The target is a bacterial protein containing a TfoX N-terminal domain. Its binding site combines short strands with neighbouring loops, offering a nanobody both hydrophobic and positively charged side chains. All structures and binding effects described here are computed, not measured.

Target sequence: MSAKKTASAIPAAKLALYDRLLATDQGIERKGATIPYTSTNGKMFTYLSPTGDLRLRLPDEDRDAFMKKYRTKPVVQSDVVMKDWVGVPSALFARTAELKPYLAMSRAYAARLGTKKGPSATSSRPGRPPAARAPARRTTPSR

Starting nanobody: QVQLVESGGGLVQPGRSLRLSCAASGYTGSFDFMAWYRQAPGKQRELVASIFLGSLTFYADSVKGRFTISRDNGKNTVYLQMNSLKPEDTAVYYCNVGDGDYWGQGTQVTVSS

Predicted complex (target, then binder):
Amino acid sequence: MSAKKTASAIPAAKLALYDRLLATDQGIERKGATIPYTSTNGKMFTYLSPTGDLRLRLPDEDRDAFMKKYRTKPVVQSDVVMKDWVGVPSALFARTAELKPYLAMSRAYAARLGTKKGPSATSSRPGRPPAARAPARRTTPSR
Amino acid sequence: QVQLVESGGGLVQPGRSLRLSCAASGYTGSFDFMAWYRQAPGKQRELVASIFLGSLTFYADSVKGRFTISRDNGKNTVYLQMNSLKPEDTAVYYCNVGDGDYWGQGTQVTVSS
Repeated sequence: MSAKKTASAIPAAKLALYDRLLATDQGIERKGATIPYTSTNGKMFTYLSPTGDLRLRLPDEDRDAFMKKYRTKPVVQSDVVMKDWVGVPSALFARTAELKPYLAMSRAYAARLGTKKGPSATSSRPGRPPAARAPARRTTPSR
Repeated sequence: QVQLVESGGGLVQPGRSLRLSCAASGYTGSFDFMAWYRQAPGKQRELVASIFLGSLTFYADSVKGRFTISRDNGKNTVYLQMNSLKPEDTAVYYCNVGDGDYWGQGTQVTVSS
């Protein structure tokens, strides 16, 4: 029996570049048990592909300008063109200061996509994991 | 507040199938990340399967080829089809949506010979 992690293909150098970029905004937390990503209001705005390539979510006009400026392409995932998403070329991924304004733009865009205008009938508290059914008391959700 | 309701757990013999469902309410958009975790007695909670952006899926090695995660497009309902169940799959299964902030209460799956 073989138990291998699906995220084992992401190079440590790519994770380090990602963390460096995310550190430019203290309000951002990296998440993900399988691939690293960021989100706000339930909407993702960055992630690393399984091979460690950075993807950004941008509004249509900014996405098109980004693709032209950096000669990059829309993200295709499982044969589906991912609307709003662009790939970041490897050379640009290392240029944190150049990416910082695009990170901020992507976060603001995702915040607008994740409106909370729904019924307020829930009693569940966010961020609290359920207790395990067995005697173990604590579960440790990803932070 | 977001509420998650799991269903579909039960007691089954090895080699049988179960389908778990989890419906999220209290949120009008769709979550970009949905996942199933499980926790067996005396073990840490582990990721079983996840789905990103409705199309990118990941599986723990122990379930790959046997389990399939899916979701309804435009809705916050996630499914786990569990085929060829083994005693090692016995656990409480939890759904998780959003940034890891919302969890269901869990549904028991017991595979017993």

Numbering is sequential along each chain, rather than by an antibody scheme. Initially, the binder's CDR1 residue D32 forms salt bridges with target K43 and R57 and hydrogen bonds with the G42 and M44 backbone. In CDR2, L53 rests against target M44, Y47, M82 and W85, with binder F52 and F58 covering adjacent surface. CDR3 reaches target K31 through D99. Each step modifies the baseline, the best design so far.

## Step 1: F52I+D101G

For F52I+D101G, predicted binding falls below the baseline. Isoleucine keeps target I35 and M44 but loses the ring's contact with Y37, while CDR3 position 101 gives up only glancing contacts. The lost packing may matter, though the substitutions are not tested separately.

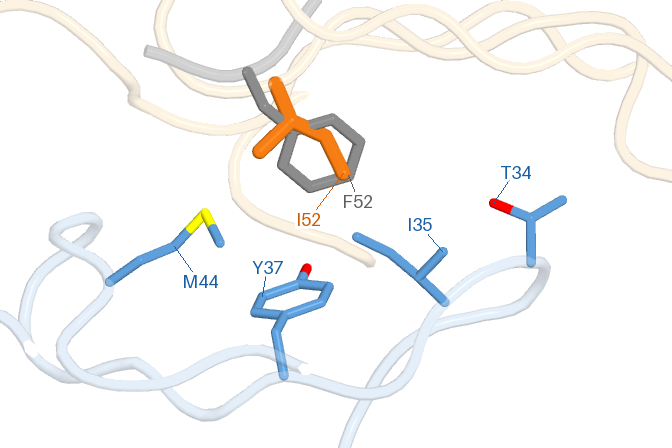
F52I near target I35, Y37 and M44, with the old side chain gray, the new one orange and target residues blue. These views use one predicted model apiece and draw its polar contacts as dashes; a bond that most other predictions lack is treated as absent in the text.

## Step 2: T28I

Modelling places T28I about level with the baseline. This CDR1 position still touches target K117 and adds G118, but the extra hydrophobic contact brings no clear benefit, so threonine stays.

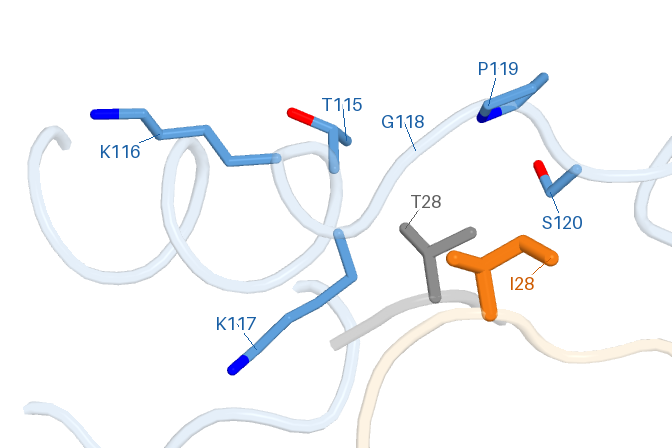
T28I beside target K117 and G118.

## Step 3: F33Y

With F33Y, binding is expected to increase, and this variant becomes the baseline. Both rings at this CDR1 position lie against target Y37. Tyrosine adds a polar hydroxyl and the binder's placement shifts, but no new hydrogen bond from it explains the gain.

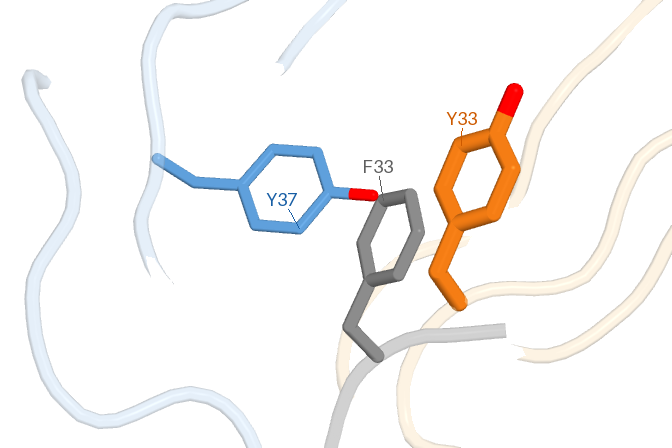
F33Y beside target Y37.

## Step 4: G100Y

For G100Y, the prediction is rough parity with the baseline. Neither residue at this CDR3 position holds a steady target contact, and binder S30 loses its hydrogen bond to target K43. The substitution is dropped.

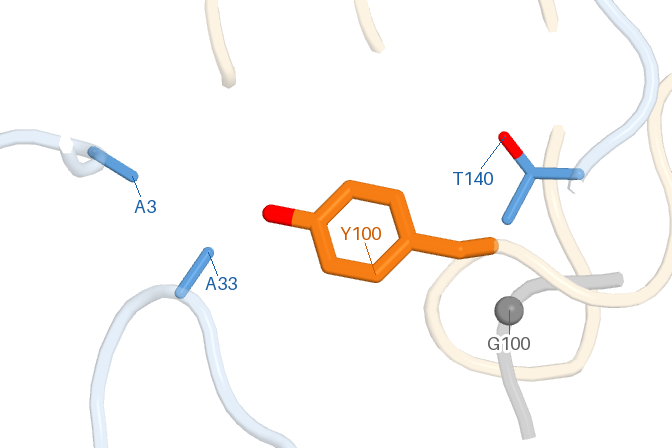
G100Y with target A3, A33 and T140, the old binder laid onto the new pose.

## Step 5: D99H

Modelling places D99H far below the baseline. Histidine leaves target K31, hydrogen bonds to Y37 and touches S39 and G42, while binder Y33 loses its packing on Y37. Removing the negative charge or disturbing that ring contact may outweigh the additions.

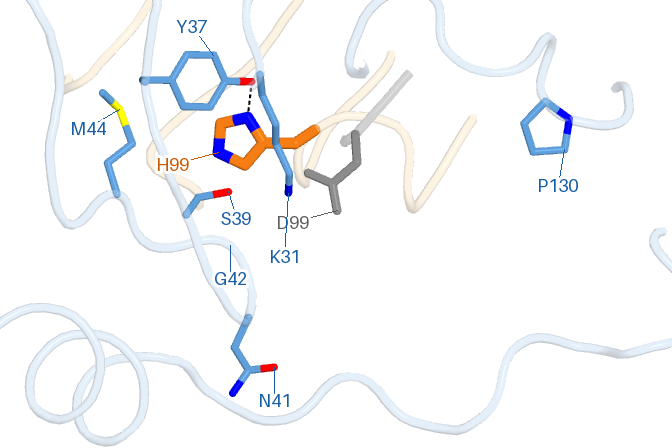
D99H among target K31, Y37, S39 and G42.

## Step 6: S30L+F52W

With S30L+F52W, binding is expected to drop sharply. In CDR1, leucine cannot make serine's side-chain hydrogen bond to target K43, although its backbone bonds there. Tryptophan retains target I35, Y37 and M44. Its bulk may fit poorly, but the contacts leave the large loss unexplained.

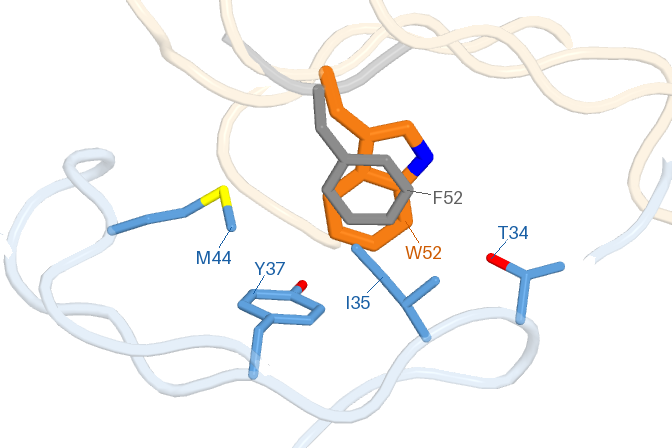
F52W beside target I35, Y37 and M44.

## Step 7: Y27H+T28Q+D32M+F58V

For Y27H+T28Q+D32M+F58V, predicted binding is far weaker, and no reliable bound arrangement emerges. Methionine cannot reproduce D32's salt bridges to target K43 and R57, a plausible cause. However, the variant also replaces Y27, which bonded to target N41, and F58, which covered target T34, I35 and P50.

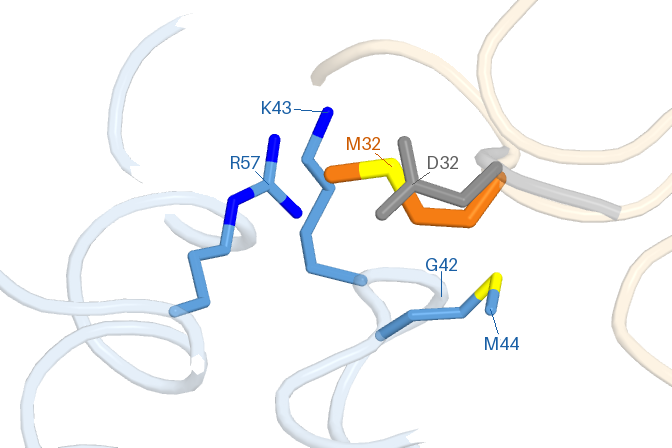
D32M near target K43, M44 and R57, the variant laid onto the earlier design's pose.

## Step 8: S30N+F52L+G100T+D101S

Modelling puts S30N+F52L+G100T+D101S roughly level with the baseline, which stays. Leucine preserves packing on target I35, Y37 and M44, suggesting that position 52 need not be aromatic. N30 only grazes target G42 and K43, and both CDR3 positions remain without steady contacts.

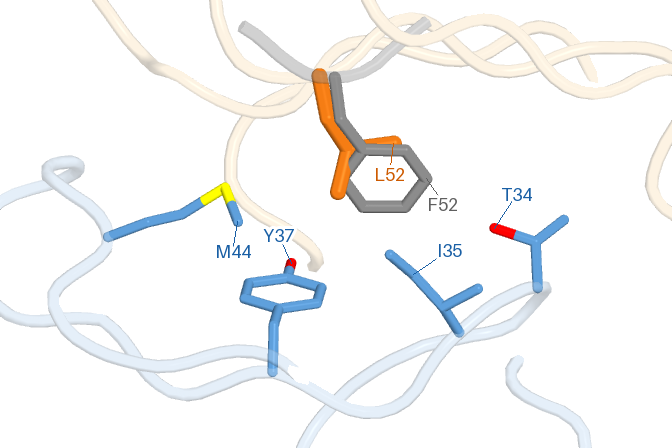
F52L beside target I35, Y37 and M44.

## Step 9: Y27N+F58R

With Y27N+F58R, binding is expected to decrease. Position 27 loses its hydrogen bond to the target's N41 backbone. Arginine keeps target T34 and I35 but loses P50, whose ring may suit an aromatic partner better than a flexible, charged one.

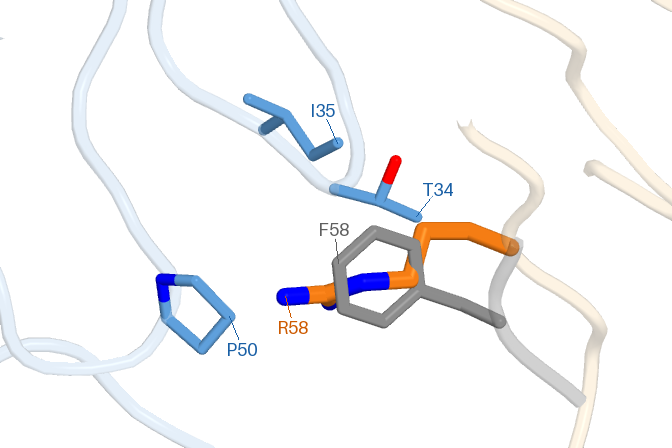
F58R near target T34, I35 and P50.

## Step 10: T28Y+S30D+F52Y+S55L

For T28Y+S30D+F52Y+S55L, the prediction is a gain, making this the new baseline. Y52 keeps phenylalanine's packing and adds a hydrogen bond to target T34. In CDR2, L55 packs against hydrophobic target V80 and M82, where serine only brushed M82. Both changes plausibly help, though neither is isolated. Y28 has no steady contact, and D30 trades a hydrogen bond to target K43 for light contact.

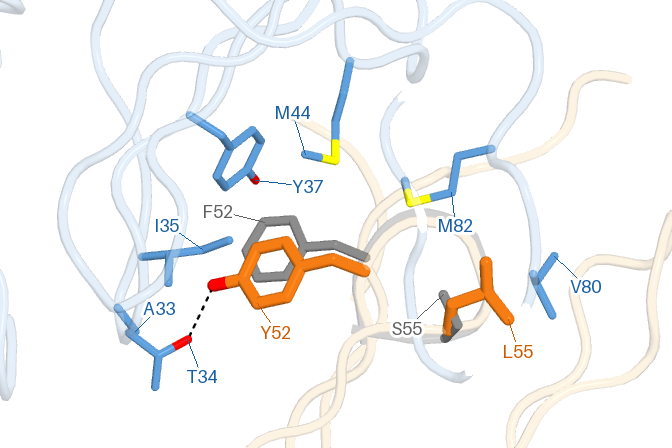
F52Y and S55L with target T34, I35, Y37, M44, V80 and M82.

## Step 11: Y52R+D101R

Modelling places Y52R+D101R far below the baseline, without a dependable bound structure. Y52 supplied packing and the bond to target T34, whereas D101 had no steady partner. Adding positive charge near a lysine-bearing site may compound the loss of the ring.

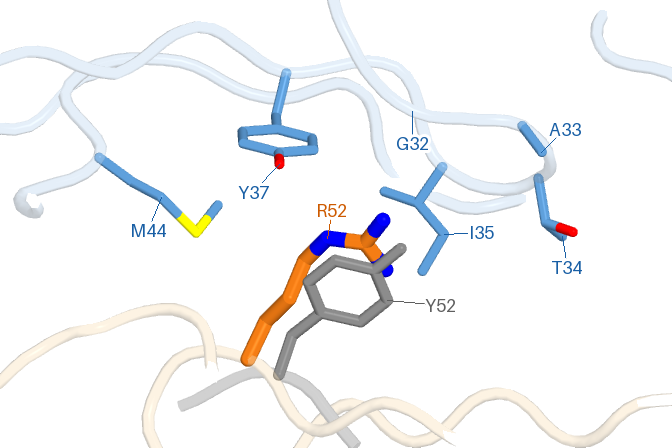
Y52R near target T34, I35, Y37 and M44.

## Step 12: Y28T+Y52V

With Y28T+Y52V, binding is expected to weaken. T28 gains a hydrogen bond to the target's T115 backbone and touches K117. Valine, however, retains only target M44 and seems too short to reach T34, I35 and Y37.

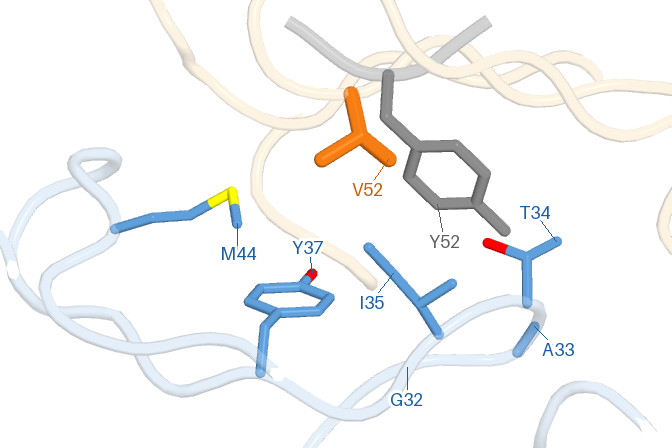
Y52V near target T34, I35, Y37 and M44.

## Step 13: Y28I+Y52L+L55V+D99E

For Y28I+Y52L+L55V+D99E, predicted binding declines. L52 loses target T34 and I35, and the longer E99 exchanges target K31 and S39 for Y37. Binder F58 also leaves target P50. V55 keeps target V80 and M82 and adds Q77, while position 28 stays disengaged, so positions 52 and 99 seem the likelier causes.

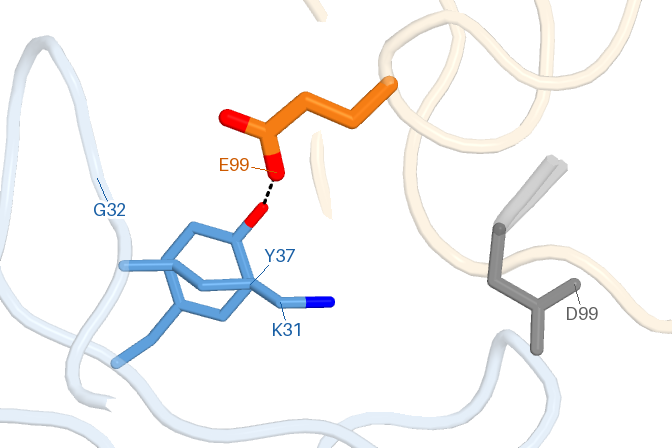
D99E near target K31 and Y37, the old binder laid onto the new pose.

## Step 14: Y28D+Y33V+L56N+D99E

Modelling puts Y28D+Y33V+L56N+D99E far below the baseline. D28 touches target K117, and V33 reaches Y37 and M44. In CDR2, N56 replaces packing on target Y47 and Q77 with a hydrogen bond to Q77. E99 bonds to target Y37 but lacks the K31 salt bridge, and binder F58 loses target I35 and P50. Reduced hydrophobic coverage may contribute.

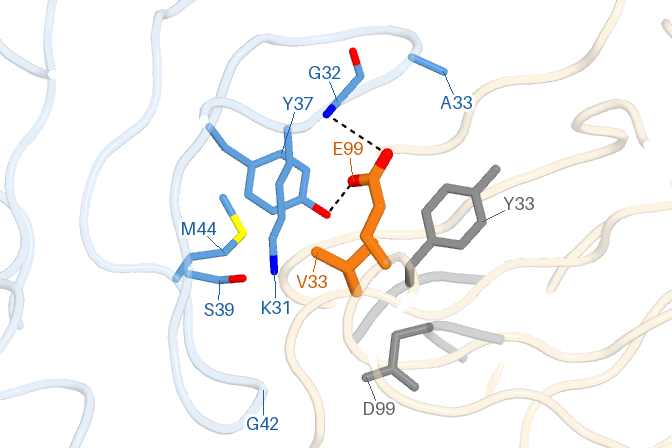
D99E and Y33V among target K31, Y37, S39 and M44.

## Step 15: Y33H+G100T

With Y33H+G100T, binding is expected to improve, and both substitutions are carried forward. Histidine's ring packs on target Y37 and adds a hydrogen bond to it. Binder D99 turns from target K31 and S39 to bond with Y37 too, while the binder's G98 backbone takes up K31. The K31 salt bridge thus appears dispensable here. T100 has no steady contact, making H33 the likelier contributor, although threonine could shape the loop.

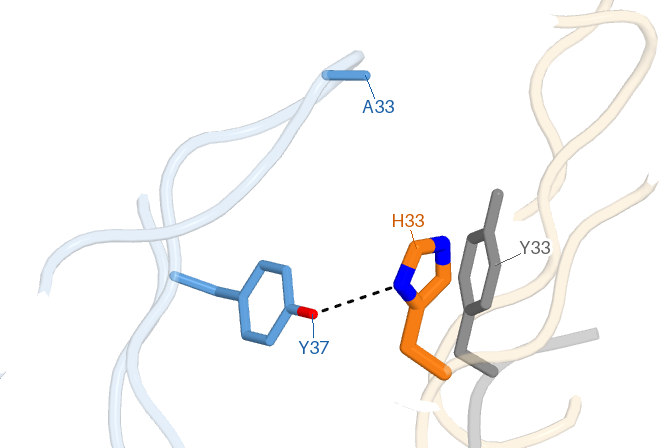
Y33H beside target A33 and Y37.

## Step 16: Y27W+G29Y+Y52P+F58L

For Y27W+G29Y+Y52P+F58L, the prediction is a loss. In CDR1, W27 finds no steady partner, while Y29 bonds to target N41 and packs on G42 and G114. P52 loses target T34 and Y37, and L58 loses P50. Binder D30 also loses a salt bridge to target K43, and L55 leaves target M82. The added contacts apparently cannot compensate.

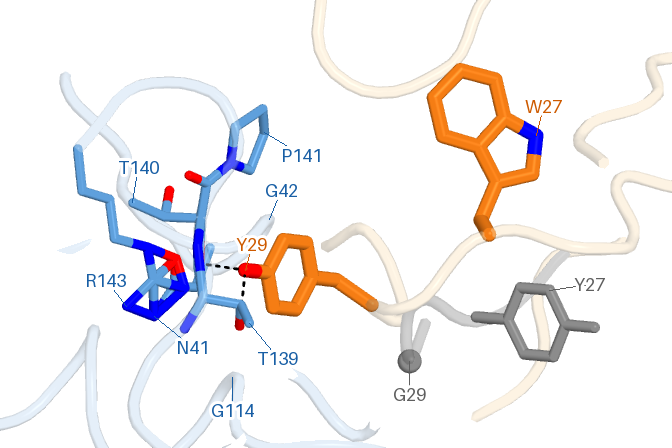
G29Y and Y27W with target N41, G42 and G114, the old binder laid onto the new pose.

## Step 17: Y27N

Modelling places Y27N about level with the baseline and it is not retained. Tyrosine has no steady contact by now, and asparagine merely skims target K116, K117 and R125. This tolerance hints that F58R drove the loss in step 9, although that background differed.

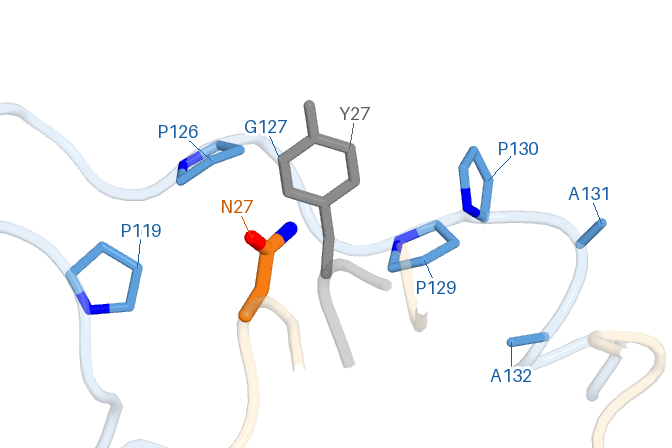
Y27N with target P119, P126, G127 and P129.

## What the target favors

The best design comes from step 15 and is predicted to bind far better than the start, with a confidently modelled interface. Its net changes are T28Y+S30D+F33H+F52Y+S55L+G100T.

Final nanobody: QVQLVESGGGLVQPGRSLRLSCAASGYYGDFDHMAWYRQAPGKQRELVASIYLGLLTFYADSVKGRFTISRDNGKNTVYLQMNSLKPEDTAVYYCNVGDTDYWGQGTQVTVSS

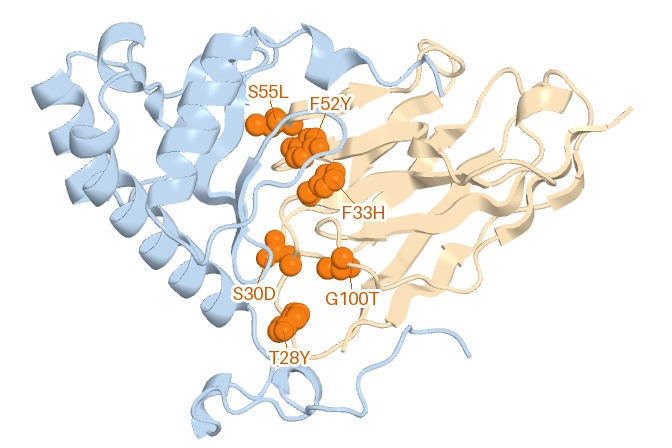
The final complex, with the target pale blue, the binder pale orange and side chains that differ from the start as orange spheres.

The predictions favor acidic CDR1 side chains facing the target's positive charges, with binder D32 bridging K43 and R57 and binder D30 pairing with K43. Against target Y37, they favor a ring that can hydrogen bond at binder position 33, supported by aspartate at 99.

In CDR2, they favor tyrosine at 52 to cover target I35, Y37 and M44 while bonding to T34, and phenylalanine at 58 to reach target P50. Leucines at 53, 55 and 56 complete the packing around target Y47, Q77, V80, M82 and W85, though position 53 is never varied.

The modelled results argue against histidine at binder position 99. Less certainly, because the substitutions come in groups, they discourage glutamate there, removing D32's charge, replacing F58, and short, very bulky or positive side chains at 52. Extra contacts around positions 27 and 28 bring little predicted benefit.